# Changing a minibinder against an oxidoreductase molybdopterin-binding domain-containing protein

The target is an oxidoreductase molybdopterin-binding domain-containing protein from the Brucella/Ochrobactrum group.

Target sequence: MIPRNSRHAILLTLVISTFTASFARAQYPALGLLKIETSTGKTLATYSSRELNSAFQTESYQTLTPWTANTERITFRGPALGAVLARHGLAQRAAVQLIAYDDFITEITQEEIRKYSPILAVERNCTKQDVERNTCAPGQQFRPLSMDEFGPVYLVWPFEKLPYNYVPGRNSIWVWFVVAIR

Starting binder: MRTYEVELKNGKTYILDEDEMGSLRPEVFFQIKEDGQLPLPPEAFSPSSVIEVLRDNPDYLEDFLEPYRARR

Structure prediction before any mutation:
């Protein structure tokens, strides 16, 4: 049996070395823009995070992610992934790829999109600390996701509705820094 | 499905699938956050950067993969 302490193996020297140019960064140089593409990579549309909120009916729900503490629920807001795909004629595909700014790519099936209706979250609920720090005005409900919160565009799933084996077995579907869907 | 080849400093090579990489990326993120080293640019969490970290920490990858693959 592997000792419990080995799971705390120190990654203390994450080397912030020279990062070579990534394909995603070369192709998608602006982190705050989301491109919707054909399967061959031709651009169908480009949205800023703000445009995602205005171009589509936004949804919100309170949920966990695999990366939050069990006691912290965040209310995320953004358009449903399915609605964005339908707008651009991609709802008939069996799967789509989500491309992150950091070169991570994952495939998400239309079946899981229809069943669980994930959102392209661009905002989260304001906290008391946000109001105290003037990041939110008093009474403001939502604010943009920061990069430390996996924004500006973060694919979020209704955690409690998912099959229990999705975490950690499908952790890849919580795609952060989303810059393209194809 | 994409795969990622990781050659560890102990001489072993692993082929990670998309979900394994997707699980390891955020684990690295939270380790860095717990260690107080944030903020970092998004590129620090690319698959290539994660592979570099795993190469230098072979026990970490092996400790992650054994129970992970046993559950699948």
């Amino acid at each position: 049996m592997i000792p419990r302490n080995s799971r705390h193996a120190i990654l203390l020297t994450l080397v912030i070395s020279t990062f070579t140019a990534s394909f995603a960064r070369a192709q998608y140089p602006a982190l705050g823009l989301l491109k919707i593409e054909t399967s061959t990579g031709k651009t169908l549309a480009t949205y800023s995070s703000r445009e995602l909120n205005s171009a589509f009916q936004t949804e919100s729900y309170q949920t966990l992610t695999p990366w939050t503490a069990n006691t912290e629920r965040i209310t995320f807001r953004g358009p449903a992934l399915g609605a964005v795909l339908a707008r651009h004629g991609l709802a008939q595909r069996a799967a789509v790829q989500l491309i992150a700014y950091d070169d991570f790519i994952t495939e998400i099936t239309q079946e899981e999109i229809r069943k669980y209706s994930p959102i392209l979250a661009v905002e989260r609920n304001c906290t008391k600390q946000d109001v105290e720090r003037n990041t939110c005005a008093p009474g403001q409900q939502f604010r943009p996701l920061s990069m430390d919160e996996f924004g500006p565009v973060y694919l979020v799933w209704p955690f409690e509705k998912l099959p229990y084996n999705y975490v950690p077995g499908r952790n890849s579907i919580w795609v952060w820094f989303v810059v393209a869907i194809r | 499905m994409r795969t990622y080849e990781v050659e560890l400093k102990n001489g072993k090579t692993y082929i990670l699938d998309e979900d394994e990489m997707g699980s390891l990326r955020p684990e690295v993120f939270f380790q860095i956050k717990e260690d107080g080293q944030l903020p970092l640019p998004p590129e620090a969490f690319s698959p290539s950067s994660v592979i570099e970290v795993l190469r230098d920490n072979p026990d970490y990858l092996e400790d992650f993969l054994e129970p992970y693959r046993a559950r699948r």

All structures and outcomes here come from computation, and none from experiment.

## Gly22→Trp and Pro39→Glu

Q: Gly22, in the binder's first helix, grazes target Trp67, Phe104 and Ser172, while its loop residue Pro39 brushes target Asp148. With Gly22→Trp and Pro39→Glu, does the binder become less sticky?

A: Yes, it is predicted to be far less sticky, with no reliable placement on the target. Tryptophan may be too bulky for the space above glycine, though either change could be responsible. We keep the starting design.

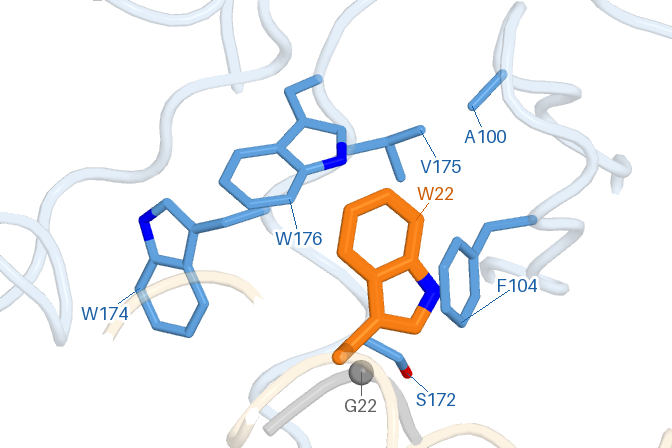
Gly22→Trp, with the old side chain gray, the new one orange, and target residues including Phe104, Ser172 and Trp176 blue. The close-ups each come from a single predicted structure, whose polar contacts are dashed; the text follows the consensus of the predictions, so the two can differ.

## Glu18→Asn and Pro41→Asp

Q: Binder Glu18, in the first helix, hydrogen-bonds to target Thr106 and the Glu107 backbone. Loop residue Pro41 grazes target Phe19. Do Glu18→Asn and Pro41→Asp confer improved recognition?

A: Yes, predicted recognition improves, and both changes carry forward. The binder shifts, and Asn18 rests against target Phe104 while hydrogen-bonding to Thr106 and the Ile105 backbone. Binder Asp41 makes no lasting contact. A short amide plausibly suits this target strand, but its contribution is not isolated.

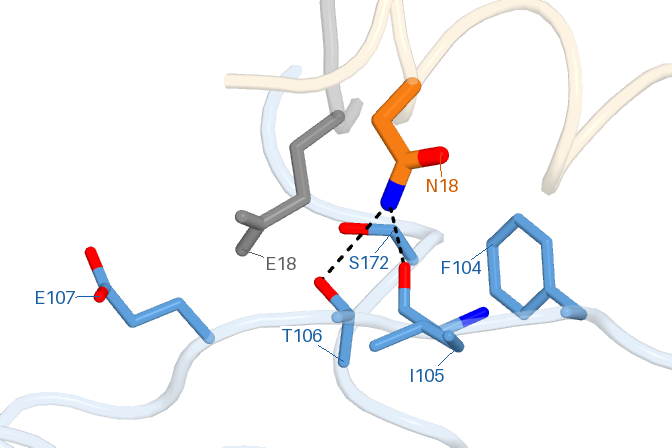
Glu18→Asn beside target Phe104, Ile105 and Thr106.

## Gly22→Val, Arg25→Leu and Phe45→Thr

Q: Binder Gly22 skims target Trp67 and Phe104. Arg25, in the same helix, forms a salt bridge with target Asp102 and lies against Phe104 and Trp176. Binder loop residue Phe45 also meets Trp176. Can you tell me whether Gly22→Val, Arg25→Leu and Phe45→Thr affect binding?

A: They seem to: predicted binding weakens greatly, and we discard them. No dependable complex emerges. The missing charge, the missing aromatic ring or crowding by valine could each contribute.

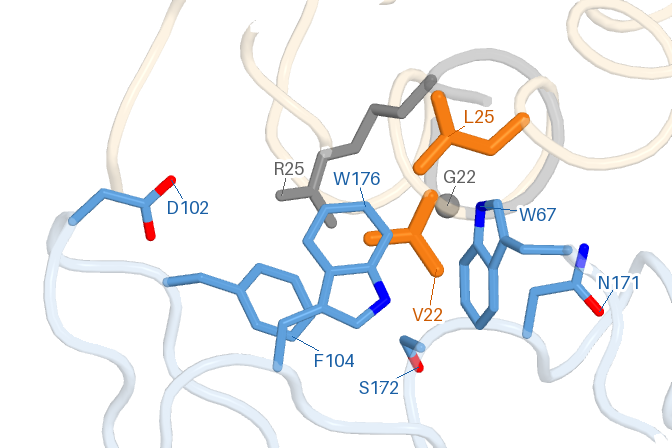
Arg25→Leu and Gly22→Val near target Asp102, Phe104 and Trp176.

## Pro26→Phe

Q: Pro26, in the binder's first helix, sits against target Trp67 and Trp176. With Pro26→Phe, does the binder become less sticky?

A: No, it is predicted to be stickier, and this becomes the best design so far. Phe26 keeps those partners and adds target Phe150 and Trp174. The binder shifts, bringing its Phe29 against target Asp148 and Trp176. The larger side chain probably fills this aromatic patch more fully.

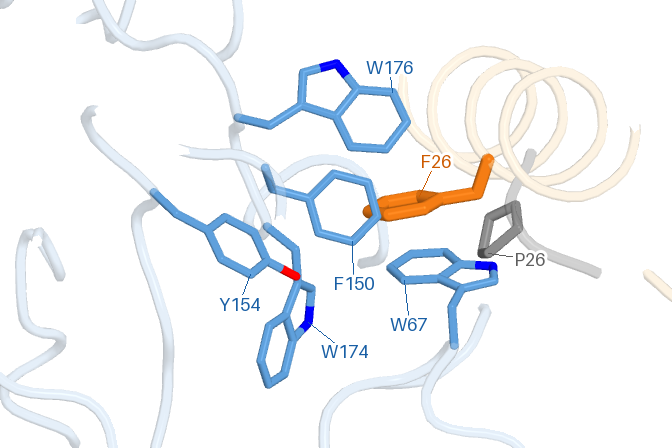
Pro26→Phe among target Trp67, Phe150, Trp174 and Trp176.

## Glu43→Trp

Q: Binder loop residue Glu43 touches target Ala21, hydrogen-bonds to the Ser22 backbone and forms a salt bridge with target Arg25. Does Glu43→Trp confer improved recognition?

A: No, predicted recognition is about the same, so glutamate stays. Trp43 lies against target Arg25, Tyr101, Asp102 and Asp103, and this broad contact may simply offset the lost polar bonds.

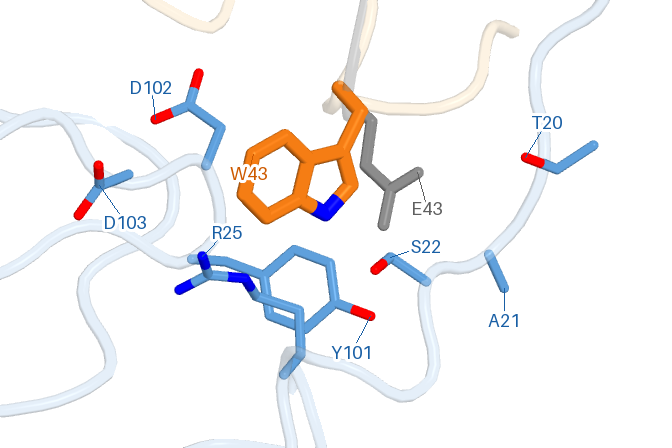
Glu43→Trp near target Ser22, Arg25 and Tyr101.

## Asp19→Tyr

Q: Asp19, in the binder's first helix, nestles against target Gly169 and Arg170. It hydrogen-bonds to the target backbone at Asn171 and Ser172, and to the Ser172 side chain. Can you tell me whether Asp19→Tyr affects binding?

A: It seems to: predicted binding is far weaker, and we keep aspartate. The variant cannot be placed reliably. A small carboxylate is well suited to accepting backbone hydrogen bonds, and a bulky, neutral ring probably cannot take over that job.

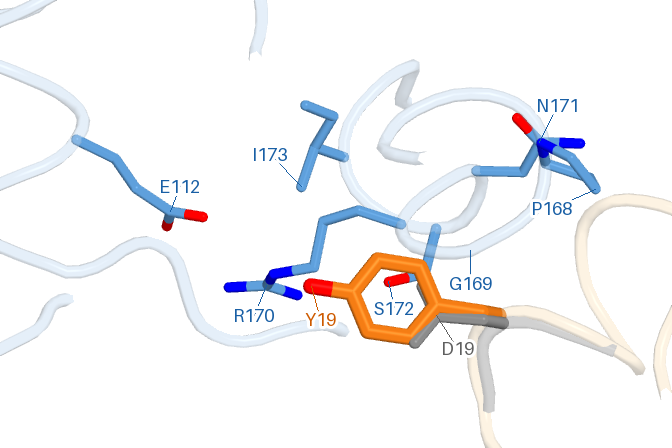
Asp19→Tyr laid onto the earlier design's pose, near target Gly169, Arg170, Asn171 and Ser172.

## Asn18→Gln, Glu27→Met and Asp41→Glu

Q: Binder Asn18 holds the target strand from Phe104 to Thr106, whereas the binder's helical Glu27 and loop Asp41 have no regular partners. With Asn18→Gln, Glu27→Met and Asp41→Glu, does the binder become less sticky?

A: Yes, it is predicted to be much less sticky, so none is kept. No convincing bound arrangement appears. Glutamine's extra carbon may push the amide out of line with the strand, although the other changes cannot be cleared.

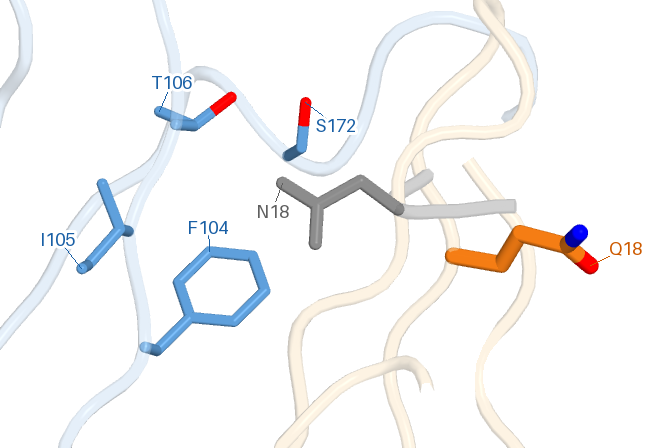
Asn18→Gln laid onto the earlier design's pose, beside target Phe104, Ile105 and Thr106.

## Arg72→Thr

Q: Arg72, the binder's last residue, only brushes target Pro168 and Gly169. Does Arg72→Thr confer improved recognition?

A: No, predicted recognition is essentially unaffected, and arginine stays. Thr72 has no stable contact, and binder Tyr68 loses its hydrogen bond to the target Pro168 backbone. These peripheral contacts apparently matter little.

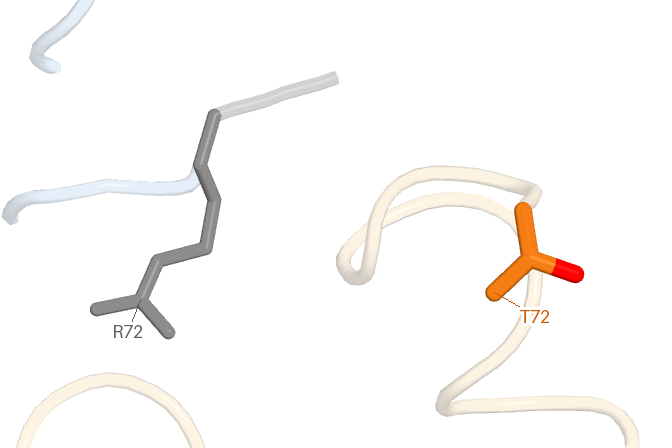
Arg72→Thr, with the old binder laid onto the new pose and no target residue close enough to draw.

## Phe26→Met, Asp35→Asn and Tyr60→Phe

Q: Binder Phe26 occupies the aromatic patch, Asp35 in the same helix has no steady partner, and Tyr60 in the third helix touches target His8. Can you tell me whether Phe26→Met, Asp35→Asn and Tyr60→Phe affect binding?

A: They don't appear to: predicted binding is similar, so the best design so far stands. Met26 retains target Trp67, Phe150 and Trp176 but not Trp174. Binder Asn35 grazes target Leu11, and Phe60 meets target Ile10. Flexible, hydrophobic methionine seems a reasonable substitute for the ring.

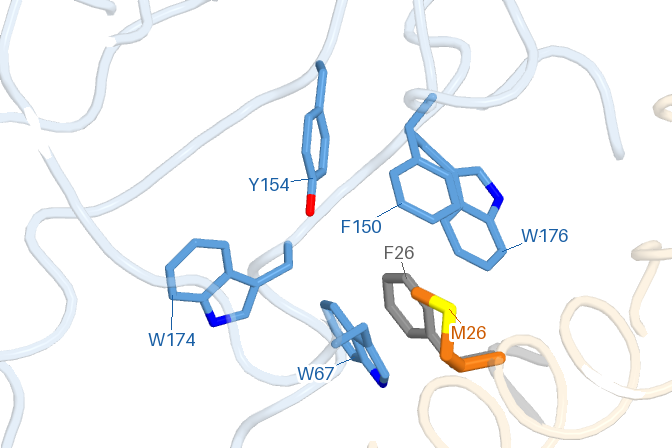
Phe26→Met among target Trp67, Phe150, Trp174 and Trp176.

## Glu52→Arg

Q: Glu52, in the binder's second helix, makes no persistent contact with the target. With Glu52→Arg, does the binder become less sticky?

A: No, it is predicted to be about equally sticky, and we keep glutamate. Contacts appear elsewhere, including a salt bridge from binder Glu34 to target Arg4. Arg52 itself finds no partner, which is probably why reversing the charge does so little.

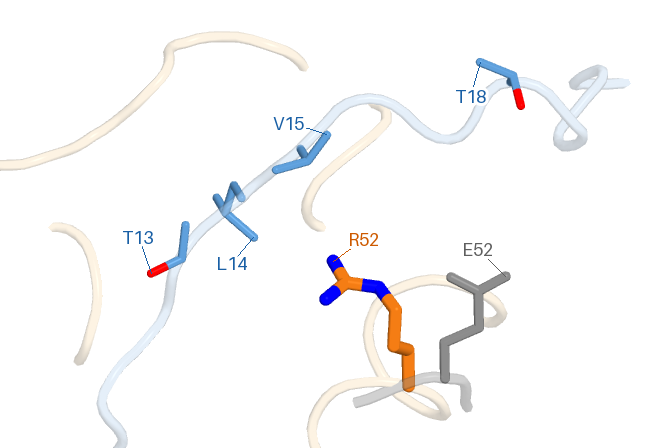
Glu52→Arg with target Thr13, Leu14, Val15 and Thr18.

## Asn18→Glu, Phe45→Ile and Arg72→Gly

Q: Binder Asn18 bonds to target Ile105 and Thr106. Binder Phe45 now only skims target Asp102, Trp176 and Phe177, and Arg72 brushes target Pro168 and Gly169. Do Asn18→Glu, Phe45→Ile and Arg72→Gly confer improved recognition?

A: No, predicted recognition worsens sharply, and we drop the variant. It has no trustworthy position on the target. Since the starting design accommodates Glu18 and Arg72 seems dispensable, suspicion falls on Phe45. Its light contacts do not explain the loss, but it might support the binder's own loop.

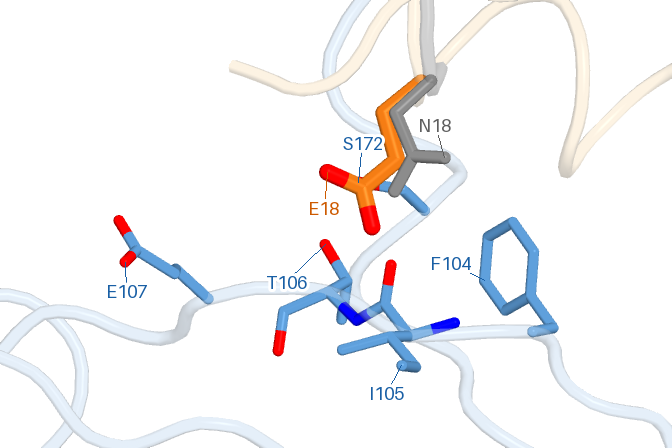
Asn18→Glu laid onto the earlier design's pose, beside target Ile105, Thr106 and Glu107.

## Asn18→Glu, Phe26→Gly and Glu27→Ala

Q: In the binder's first helix, Asn18 holds the target strand, Phe26 fills the aromatic patch and Glu27 lacks a partner. Can you tell me whether Asn18→Glu, Phe26→Gly and Glu27→Ala affect binding?

A: They seem to: predicted binding weakens, and none carries forward. Glu18 still bonds to target Thr106 but trades the Ile105 backbone for that of Glu107. Gly26 merely grazes target Trp67 and Trp176, and Ala27 brushes target Ile10. Emptying the aromatic patch is a likely cost, perhaps alongside the altered strand bonds.

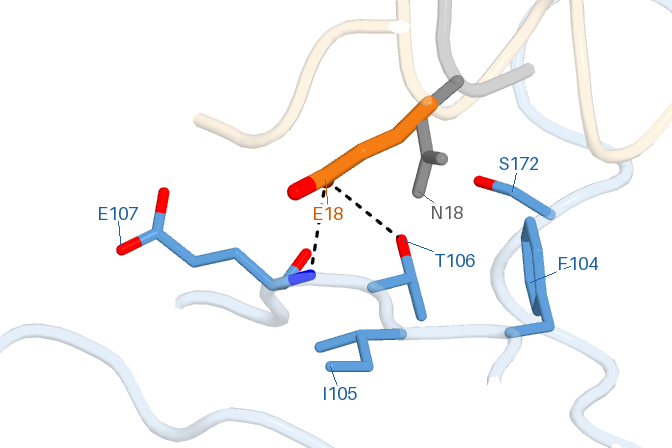
Asn18→Glu beside target Phe104, Ile105, Thr106 and Glu107.

## Glu43→Gln

Q: Binder Glu43 still touches target Ala21, bonds to the Ser22 backbone and pairs with target Arg25. With Glu43→Gln, does the binder become less sticky?

A: No, it is predicted to be stickier, giving a new best design so far. Gln43 gives up the salt bridge and hydrogen-bonds to target Ser22 and the Tyr101 backbone. Unlike a carboxylate, an amide can both donate and accept hydrogen bonds, which may suit these partners.

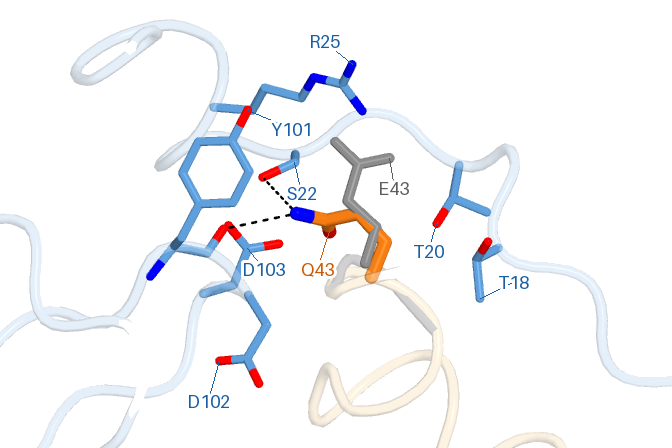
Glu43→Gln near target Ser22, Arg25 and Tyr101.

## Tyr60→Phe

Q: Binder Tyr60 now rests against target Arg7 and Ile10. Does Tyr60→Phe alone confer improved recognition?

A: No, predicted recognition stays about level, so we do not adopt this variant. Phe60 keeps only target Ile10, suggesting that the hydroxyl and the Arg7 contact add little.

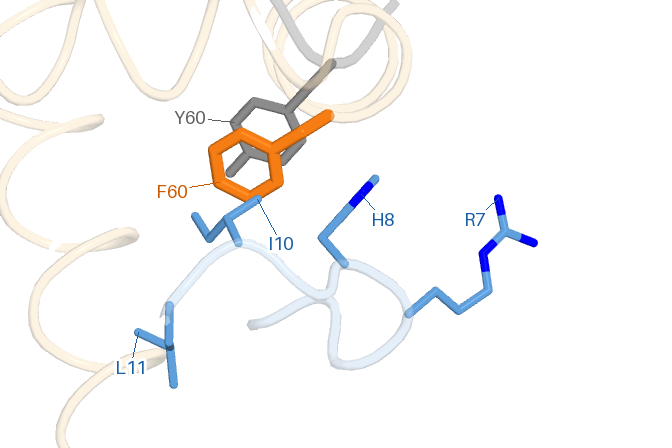
Tyr60→Phe near target Arg7, His8, Ile10 and Leu11.

## Gly22→Ala, Val28→Arg and Tyr60→Phe

Q: Binder Gly22 skims target Phe104, Val28 in the same binder helix has no regular partner, and Tyr60 meets target Arg7 and Ile10. Can you tell me whether Gly22→Ala, Val28→Arg and Tyr60→Phe affect binding?

A: They seem to: predicted binding improves, and all three are kept. Ala22 fits against target Phe104, Asn171 and Ser172, while binder Arg28 and Phe60 make no lasting contact. As the binder shifts, its Asp19 gains a bond to the target Asn171 backbone, though Phe26 loses target Trp174 and Gln43 loses its bond to target Ser22. Alanine's methyl may fill a gap too tight for valine or tryptophan, but no variant tests position 22 alone.

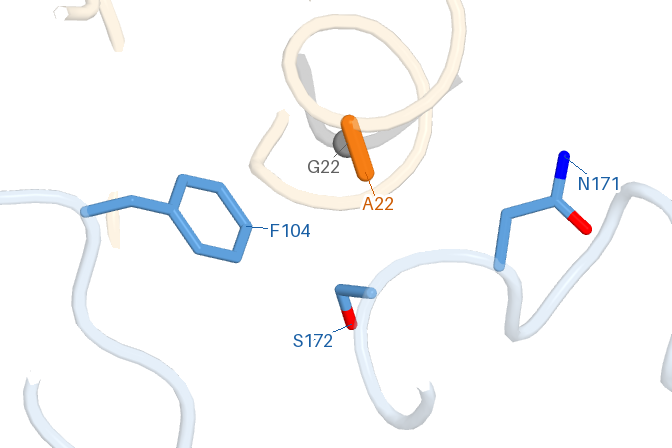
Gly22→Ala beside target Phe104, Asn171 and Ser172.

## Ala44→Val

Q: Binder loop residue Ala44 has no stable contact with the target. With Ala44→Val, does the binder become less sticky?

A: Yes, it is predicted to be far less sticky, and alanine stays. Val44 has no partner either, so direct contacts do not explain this. The binder shifts, parting its Arg2 from target Ile105 and its Phe29 from target Trp176, and breaking the bond from Gln43 to target Tyr101. Branched valine may distort the loop.

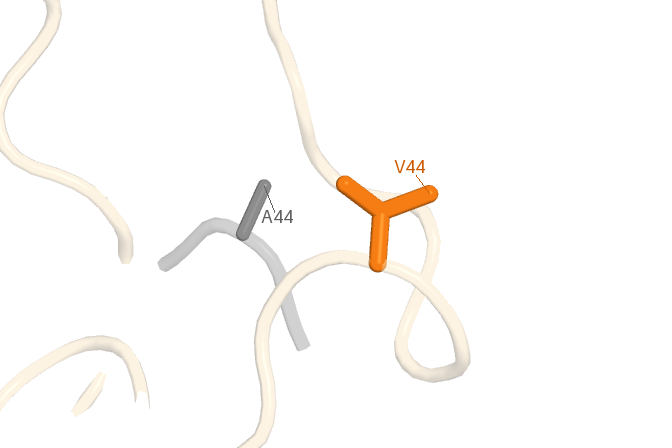
Ala44→Val, with the old binder laid onto the new pose and no target residue close enough to draw.

## What this target wants from a binder

The best design overall carries Glu18→Asn, Gly22→Ala, Pro26→Phe, Val28→Arg, Pro41→Asp, Glu43→Gln and Tyr60→Phe. It is predicted to bind far better than the start, with a confidently modelled interface.

Final binder: MRTYEVELKNGKTYILDNDEMASLRFERFFQIKEDGQLPLDPQAFSPSSVIEVLRDNPDFLEDFLEPYRARR

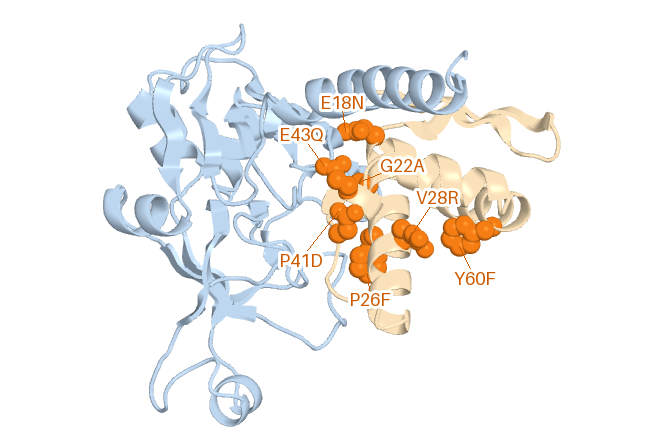
The whole final complex, with the target pale blue, the binder pale orange and side chains that differ from the start as orange spheres.

The binder's first helix carries much of the modelled interface. The predictions favor a large hydrophobic side chain at position 26, facing target Trp67 and Phe150, and aspartate at 19, bonding to target Asn171 and Ser172. With less certainty, because these changes come in groups, they favor asparagine at 18 against the target strand, alanine at 22, and arginine at 25 beside target Asp102.

In the following binder loop, Pro42 lies against target Tyr101, Met147 and Phe177, though no variant tests it. The predictions favor glutamine at 43 for reaching the target Tyr101 backbone, alanine at 44 and, tentatively, phenylalanine at 45.

They disfavor tyrosine at binder position 19 and valine at 44, and probably also bulk at 22, a longer side chain at 18 and glycine at 26. The single changes at the peripheral positions 52, 60 and 72 bring no predicted gain.